# Reading a nanobody interface with a Porphyromonas DUF721 protein

The starting design is a nanobody that rests its CDR2 and CDR3 loops on a mostly helical face of its target, a DUF721 domain-containing protein from Porphyromonas.

Target: MKRRYTSDKIDKVLQDATEEVSLLSAVKRYSDVYEAWLLSPLSQGLTESVEISFEGDDTILIICKSSVVWHRLNLSKESLRELFDETMREHGIKKIELKRV

Starting nanobody: QVQLVESGGGLVQAGDSLRLSCAASGRPNSRTVYGWFRQALGKEREFVAVISVRSGLTYYTDSVKGRFTISRDNAKNTVYLQMNSLKPEDTAVYYCARGTISERGFFPNPDDIDYWGQGTQVTVSS

Modelled complex:
């Protein structure tokens, strides 16, 4: 019993550390992706019309607040992929999705 | 009071490499970006590359992707532009620049740059 309590405590400490690392990784991922957006000329004049979010662990979700913005970015999909290429590789992101609200 | 001093320009042949340096004074913050612009004779000053102080993320104009690399030495506050496979079309005065990222985005418009260097000439002969 006491040996199980010690083993269970060690397991919880490892789990808590894993969760903390995961949260820090998610914050870094968001900050890096958002900054990549801001560094690109594609963001000029659109930052208030676009929200950057994530779907699951592998998808950047670009939420466009109007159909005009959605169409403009849809015509620039290759530029979006190039823009996010470095951050996608670093963070294991595989897809970019455009969504209209 | 920020000063940007470029060096490393010169005359080279097509296919050669050059490394530009920009010594920056003044303390950057987490929203500071450094970049390179260039201006060919008779043309508008154009964006070449940018690097973020916070993340180290970079962005390049299409014509230099794969050939040019921007980097920064934090300790020396010095920004570099490694230019490989140079072409005559790369002939220009190269300017170091310091700007600030805002929530409206950074688009490399000369009017949005906070500080400019004096420029260094790069000439690429055929």
């Amino acid at each position: 019993m006491k040996r199980r309590y010690t083993s269970d405590k060690i397991d919880k400490v490892l789990q808590d550390a894993t969760e903390e690392v995961s949260l820090l990784s998610a914050v870094k991922r968001y900050s890096d992706v958002y900054e990549a957006w801001l560094l690109s000329p594609l963001s000029q004049g659109l930052t208030e019309s676009v929200e950057i979010s994530f779907e699951g662990d592998d998808t950047i979700l670009i939420i466009c607040k109007s159909s005009v913005v959605w169409h403009r970015l849809n015509l620039s999909k290759e530029s979006l992929r190039e823009l996010f290429d470095e951050t996608m590789r670093e963070h294991g992101i595989k897809k970019i999705e455009l969504k209209r609200v | 009071q920020v000063q940007l001093v470029e060096s490393g320009g010169g005359l080279v042949q097509a296919g050669d490499s050059l490394r530009l340096s920009c010594a920056a004074s003044g303390r950057p913050n987490s929203r500071t970006v450094y970049g390179w612009f260039r201006q060919a004779l008779g043309k508008e000053r154009e964006f070449v590359a940018v690097i973020s102080v916070r993340s180290g993320l970079t962005y390049y104009t299409d014509s230099v992707k794969g050939r040019f690399t921007i980097s920064r030495d934090n300790a020396k506050n010095t920004v570099y532009l490694q230019m490989n496979s140079l072409k005559p079309e790369d002939t220009a005065v190269y300017y170091c620049a310091r700007g600030t990222i805002s929530e409206r985005g950074f688009f490399p418009n000369p009017d949005d740059i906070d500080y400019w260097g004096q420029g260094t000439q790069v000439t690429v002969s055929s």

Every structure here is predicted, and every verdict on binding is computed from those structures rather than measured. Numbering runs sequentially along each chain, not by an antibody scheme.

In CDR2, S52 and S55 hydrogen-bond to target E35, while R54 forms salt bridges with target D32 and E35. Binder V50 touches target L39, L57 lies across target D32, A36, E86 and T87, and Y59 rests on target S40 and P41. In CDR3, I101, F106 and F107 meet the target between E35 and P41. Framework K65 pairs with target E82.

## The surface from target L39 to T47

Problem: How would binding shift if the binder took on V50Y?

Solution: It would likely weaken. The tyrosine keeps valine's contact with target L39 and adds a hydrogen bond to its backbone, and binder F106 also reaches L39. However, binder L57 loses target D32, E86 and T87, suggesting that the bulky ring displaces another part of CDR2.

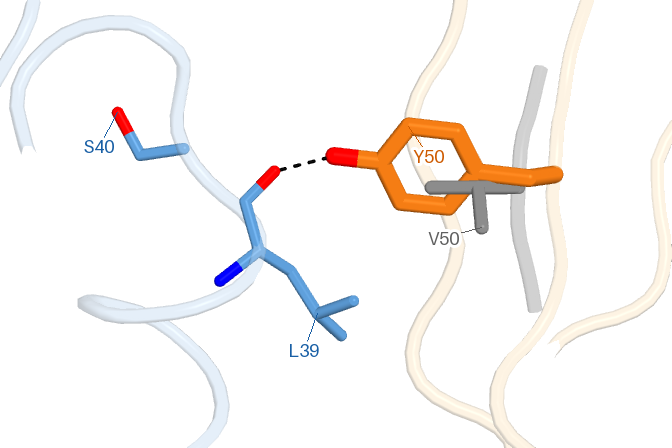
V50Y beside target L39 and S40, with the old side chain gray, the new one orange and target residues blue. Dashes in these pictures mark polar contacts in a single prediction; only those that persist from model to model count as bonds in the text.

Problem: What is the net effect of the CDR3 swap G105P?

Solution: A predicted loss in binding. Glycine only grazes target L38, S43, Q44 and T47, whereas proline settles against the last three. Proline also restricts the backbone, which may cost the loop more than the closer contact repays.

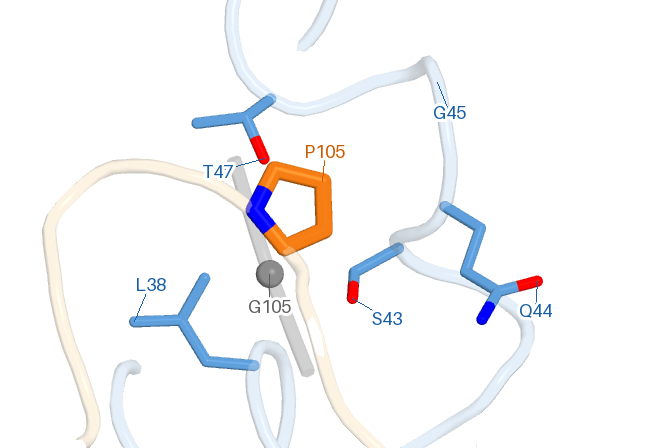
G105P with target L38, S43, Q44, G45 and T47.

Problem: If G105S were adopted, would it be worth keeping?

Solution: No, in this design predicted binding declines. Serine gives up glycine's glancing contacts and finds no stable partner. Binder E103 gains target Y34 and T47, but binder L57 leaves target D32 and binder F107 leaves target P41, apparently a poor exchange.

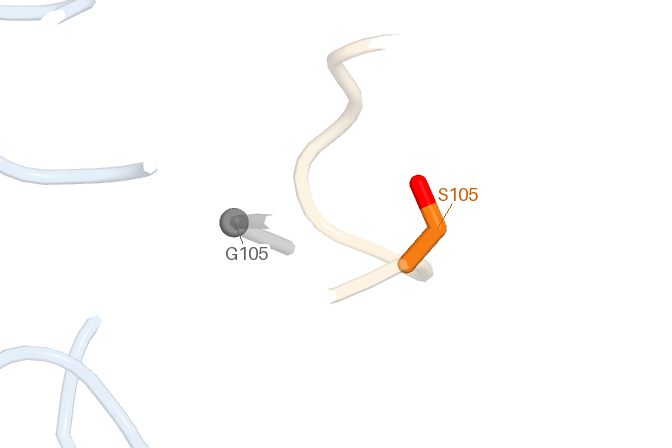
G105S, with the old binder laid onto the new pose and no target residue close enough to draw.

## CDR2 along the target helix

Problem: Does L57T together with Y59H raise, lower or preserve binding?

Solution: It is predicted to lower it. The shorter threonine keeps target A36 and reaches L39, but gives up D32, E86 and T87. Histidine trades target S40 for L39 while retaining P41, which binder F107 no longer touches. The reduced coverage may matter, though neither swap can be blamed alone.

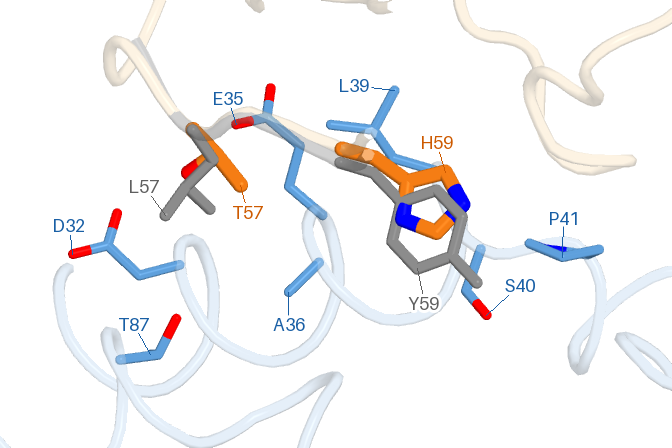
L57T and Y59H with target D32, A36, L39, S40, P41 and T87.

Problem: True or false: with R54S and Y59E, the binder no longer binds as well as the current lead.

Solution: True, and the predicted loss is large. The variant cannot be placed reliably on the target, so its contacts are unknown. Serine cannot reproduce arginine's salt bridges to target D32 and E35, and glutamate removes the ring that covers target S40 and P41. Both swaps also make the binder more negative, plausibly a poor match for this acidic face.

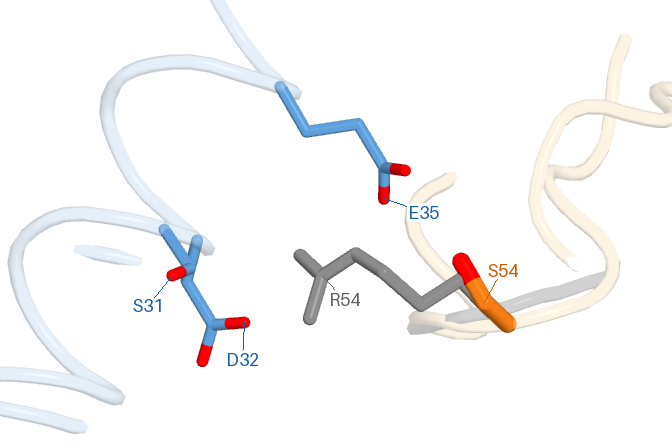
R54S with target S31, D32 and E35, the variant laid onto the earlier design's pose.

Problem: How would binding respond to L57H combined with Y59P?

Solution: It would likely weaken. Histidine keeps target A36 and hydrogen-bonds to E86, but loses D32 and T87. Proline touches target L39 in place of S40 and P41, and L39 exchanges binder V50 for F106. Losing the aromatic ring or straining the backbone could each contribute.

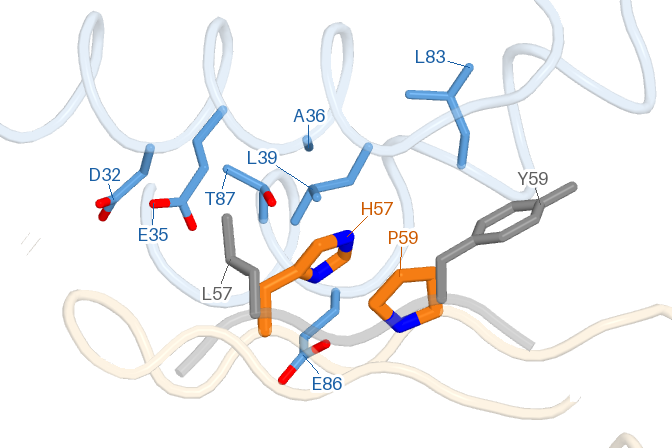
L57H and Y59P with target D32, A36, L39, E86 and T87.

Problem: What is the net effect of giving the current lead S55T?

Solution: A net loss in modelled binding. Threonine preserves the hydrogen bond to target E35 and also presses against that residue, while binder L57 loses target D32. One extra methyl group may be enough to crowd this polar cluster.

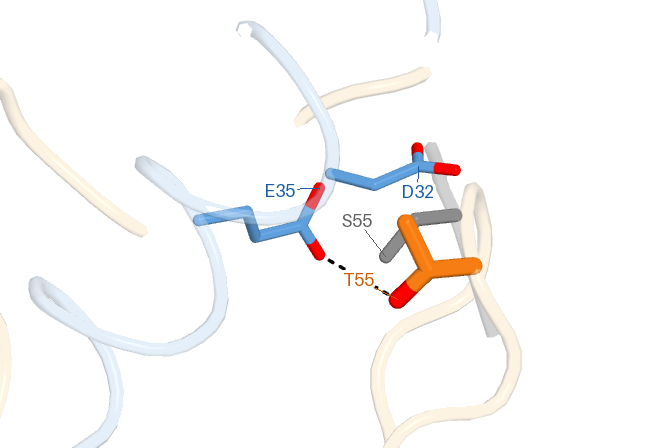
S55T with target D32 and E35.

Problem: Would Y59F be worth keeping for binding purposes?

Solution: No, binding is expected to decline. Without its hydroxyl, the ring keeps target S40 but leaves P41 for A36, L39 and L83. Binder V50 loses target L39, and binder L57 loses target D32 and T87. The more hydrophobic ring seems to find a new seat at its neighbours' expense.

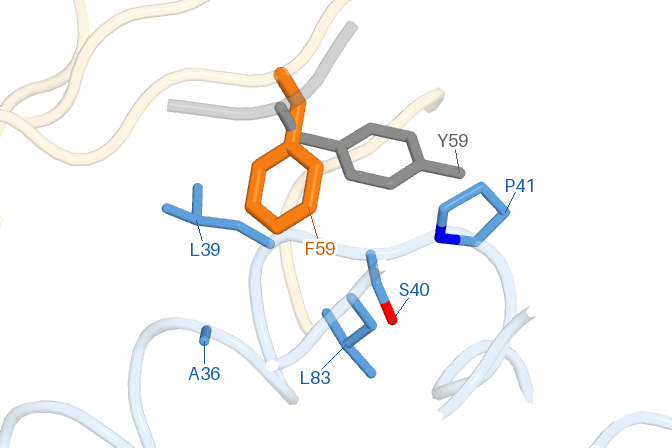
Y59F with target A36, L39, S40, P41 and L83.

## CDR3 and its neighbouring loops

Problem: Does P108Q together with D112N raise, lower or preserve binding?

Solution: It raises predicted binding, and this variant replaces the starting design as the current lead. Where proline has no lasting contact, glutamine hydrogen-bonds to the backbone of target L39. Binder E103 gains target Y34 and T47, although binder F107 loses target P41. Binder position 112 has no stable partner before or after. The glutamine is the likelier explanation, but the two swaps are not tested apart.

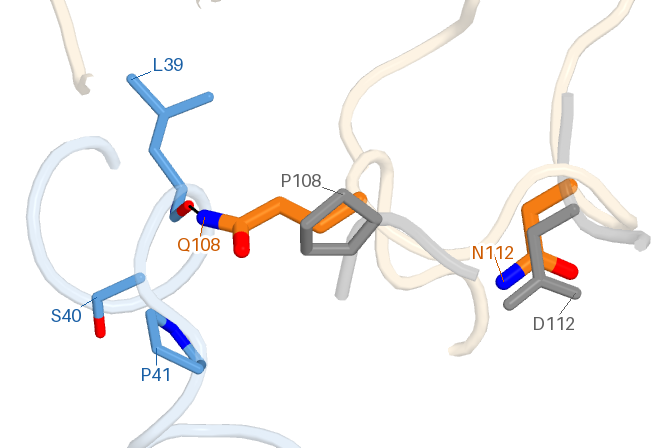
P108Q and D112N with target L39, S40 and P41.

Problem: True or false: with P28T, L57N, I101V and R104D, the binder binds less well than the current lead.

Solution: False; it is predicted to bind better, and all four swaps carry forward. Asparagine replaces leucine's broad contact with hydrogen bonds to target E35 and the backbone of D32, chemistry that suits a polar patch. Valine keeps target L38 but loses E35 and L39, while binder E103 also reaches L38. Binder positions 28, in CDR1, and 104 have no settled target contact in either form. This variant alone cannot divide the credit.

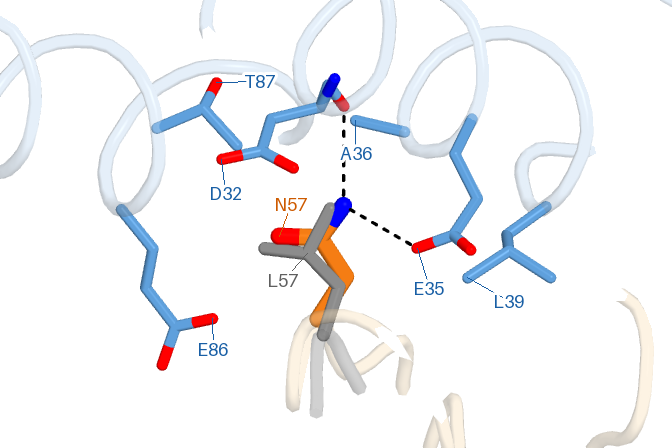
L57N with target D32, E35, A36, L39, E86 and T87.

Problem: How would binding shift if this lead took on G105S?

Solution: It would probably strengthen, and the serine joins the current lead. Neither glycine nor serine holds the target here, but binder V101 picks up target L39, hinting at an indirect effect on loop shape. The same swap lowers predicted binding in the starting design, so its value depends on the rest of the binder.

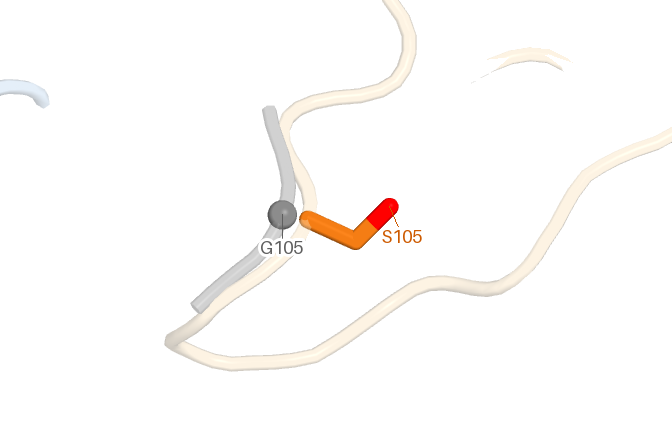
G105S, with the previous binder laid onto the new pose and no target residue within drawing distance.

Problem: What is the net effect of the T100I variant?

Solution: Essentially none on predicted binding, so the current lead keeps T100. Neither side chain engages the target consistently, and the added hydrophobic surface presumably has nothing there to cover.

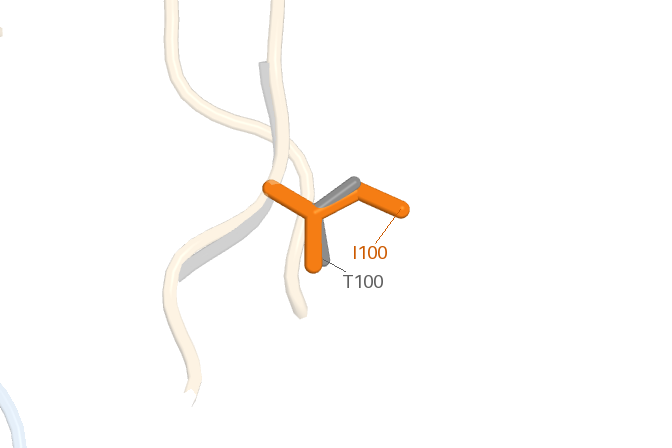
T100I, with no target residue near enough to show.

## Around target E35 and L39

Problem: If N57L, T100D, V101I and D104R were adopted together, would they be worth keeping?

Solution: No, computed binding declines. Leucine returns to target D32, A36, E86 and T87, sacrificing asparagine's hydrogen bonds. Isoleucine touches target E35, L38 and L39, just as valine now does, and binder positions 100 and 104 remain without stable partners. The visible change is at position 57, though the other swaps could matter too.

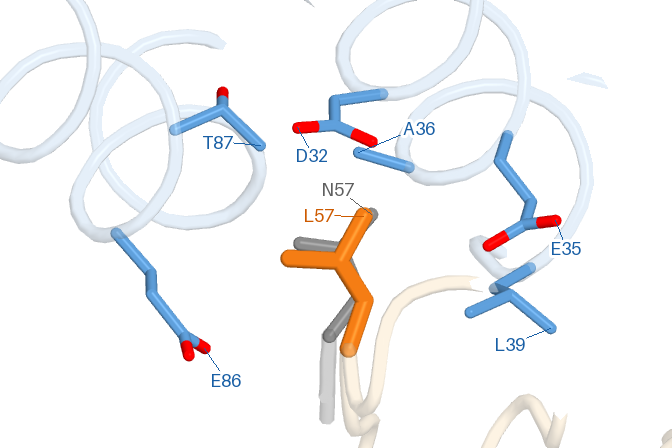
N57L, one swap of this variant, with target D32, E35, A36, E86 and T87.

Problem: Does N57L alone raise, lower or preserve binding?

Solution: It lowers predicted binding. Leucine spreads over target D32, E35, A36, E86 and T87, yet its side chain cannot hydrogen-bond to E35 or the D32 backbone. With this swap isolated, we can infer that asparagine's well-placed amide is worth more here than wider contact.

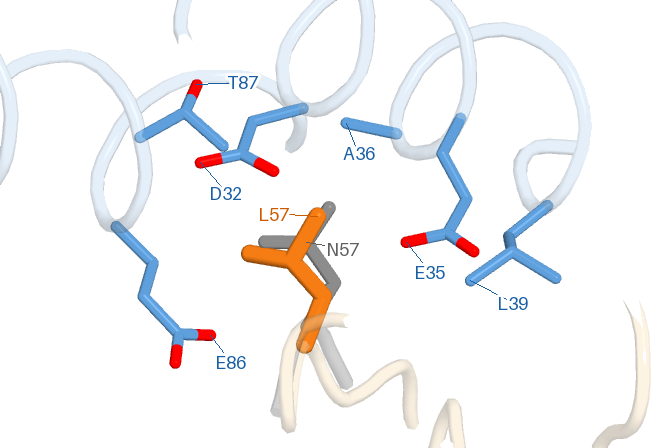
N57L alone, with target D32, E35, A36, E86 and T87.

Problem: True or false: with V50P and Y59M, the binder no longer binds as well as the current lead.

Solution: True; it is predicted to bind far less well. Proline still touches target L39, and methionine keeps target S40 and P41 while losing L39. Binder V33 gains target L39, but binder F106 loses target S40 and P41. These contacts do not fully explain so large a drop; proline may also disturb the strand leading into CDR2.

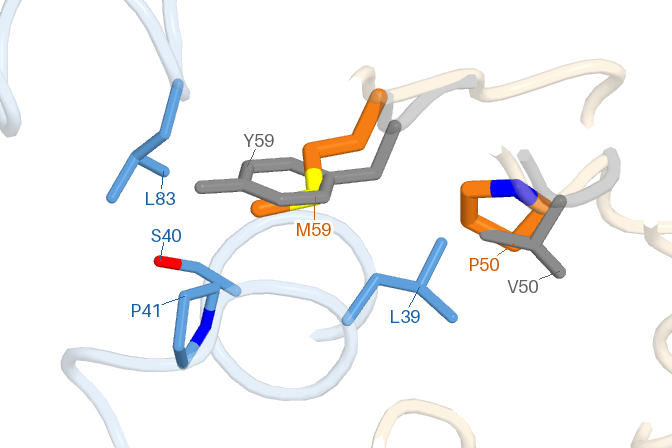
Y59M and V50P with target L39, S40, P41 and L83.

Problem: How would binding shift with S52N?

Solution: It would likely weaken sharply, and no dependable bound arrangement emerges. Serine's short hydroxyl side chain hydrogen-bonds to target E35. Asparagine can donate hydrogen bonds too, so its greater size or different geometry is the probable obstacle.

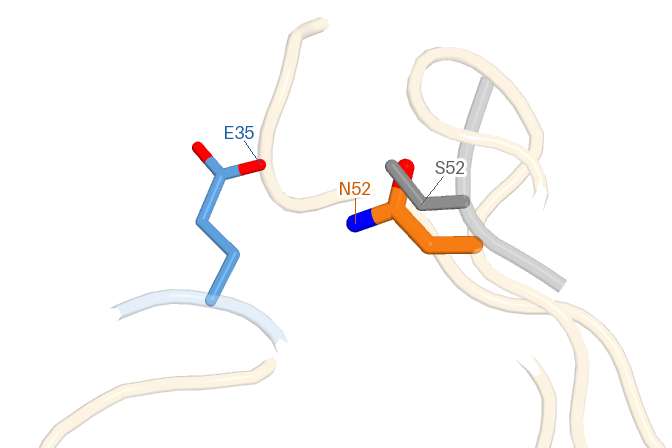
S52N with target E35.

## The whole interface

The best design carries P28T, L57N, I101V, R104D, G105S, P108Q and D112N. Its interface is confidently modelled, and it is predicted to bind far better than the start.

Final nanobody: QVQLVESGGGLVQAGDSLRLSCAASGRTNSRTVYGWFRQALGKEREFVAVISVRSGNTYYTDSVKGRFTISRDNAKNTVYLQMNSLKPEDTAVYYCARGTVSEDSFFQNPDNIDYWGQGTQVTVSS

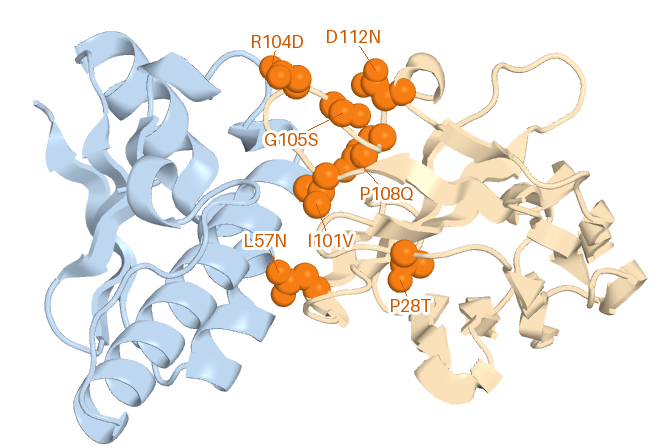
The final complex, with the target pale blue, the binder pale orange and side chains that differ from the start as orange spheres.

What does this target want from a binder? Around its D32 and E35, the predictions favor closely fitted polar groups: serines at binder positions 52 and 55, asparagine at 57 and probably the positive charge of R54. Binder T58 and K65 extend this polar contact to target E86 and E82.

Across target L38 to P41, they favor compact hydrophobic side chains at binder positions 50 and 101, tyrosine at 59 and the ring of F106. Hydrogen bonds border this patch, from binder Q108 to the target L39 backbone and from binder E103 to target Y34. Serine at binder position 105 is favored only in the later of the two backgrounds tried.

The predictions argue against enlarging binder positions 50, 52 or 55 and against replacing Y59. Every variant that introduces a proline, at 50, 59 or 105, also fares worse, as does the one that makes CDR2 more negative. An added contact is best judged alongside whatever its neighbours lose.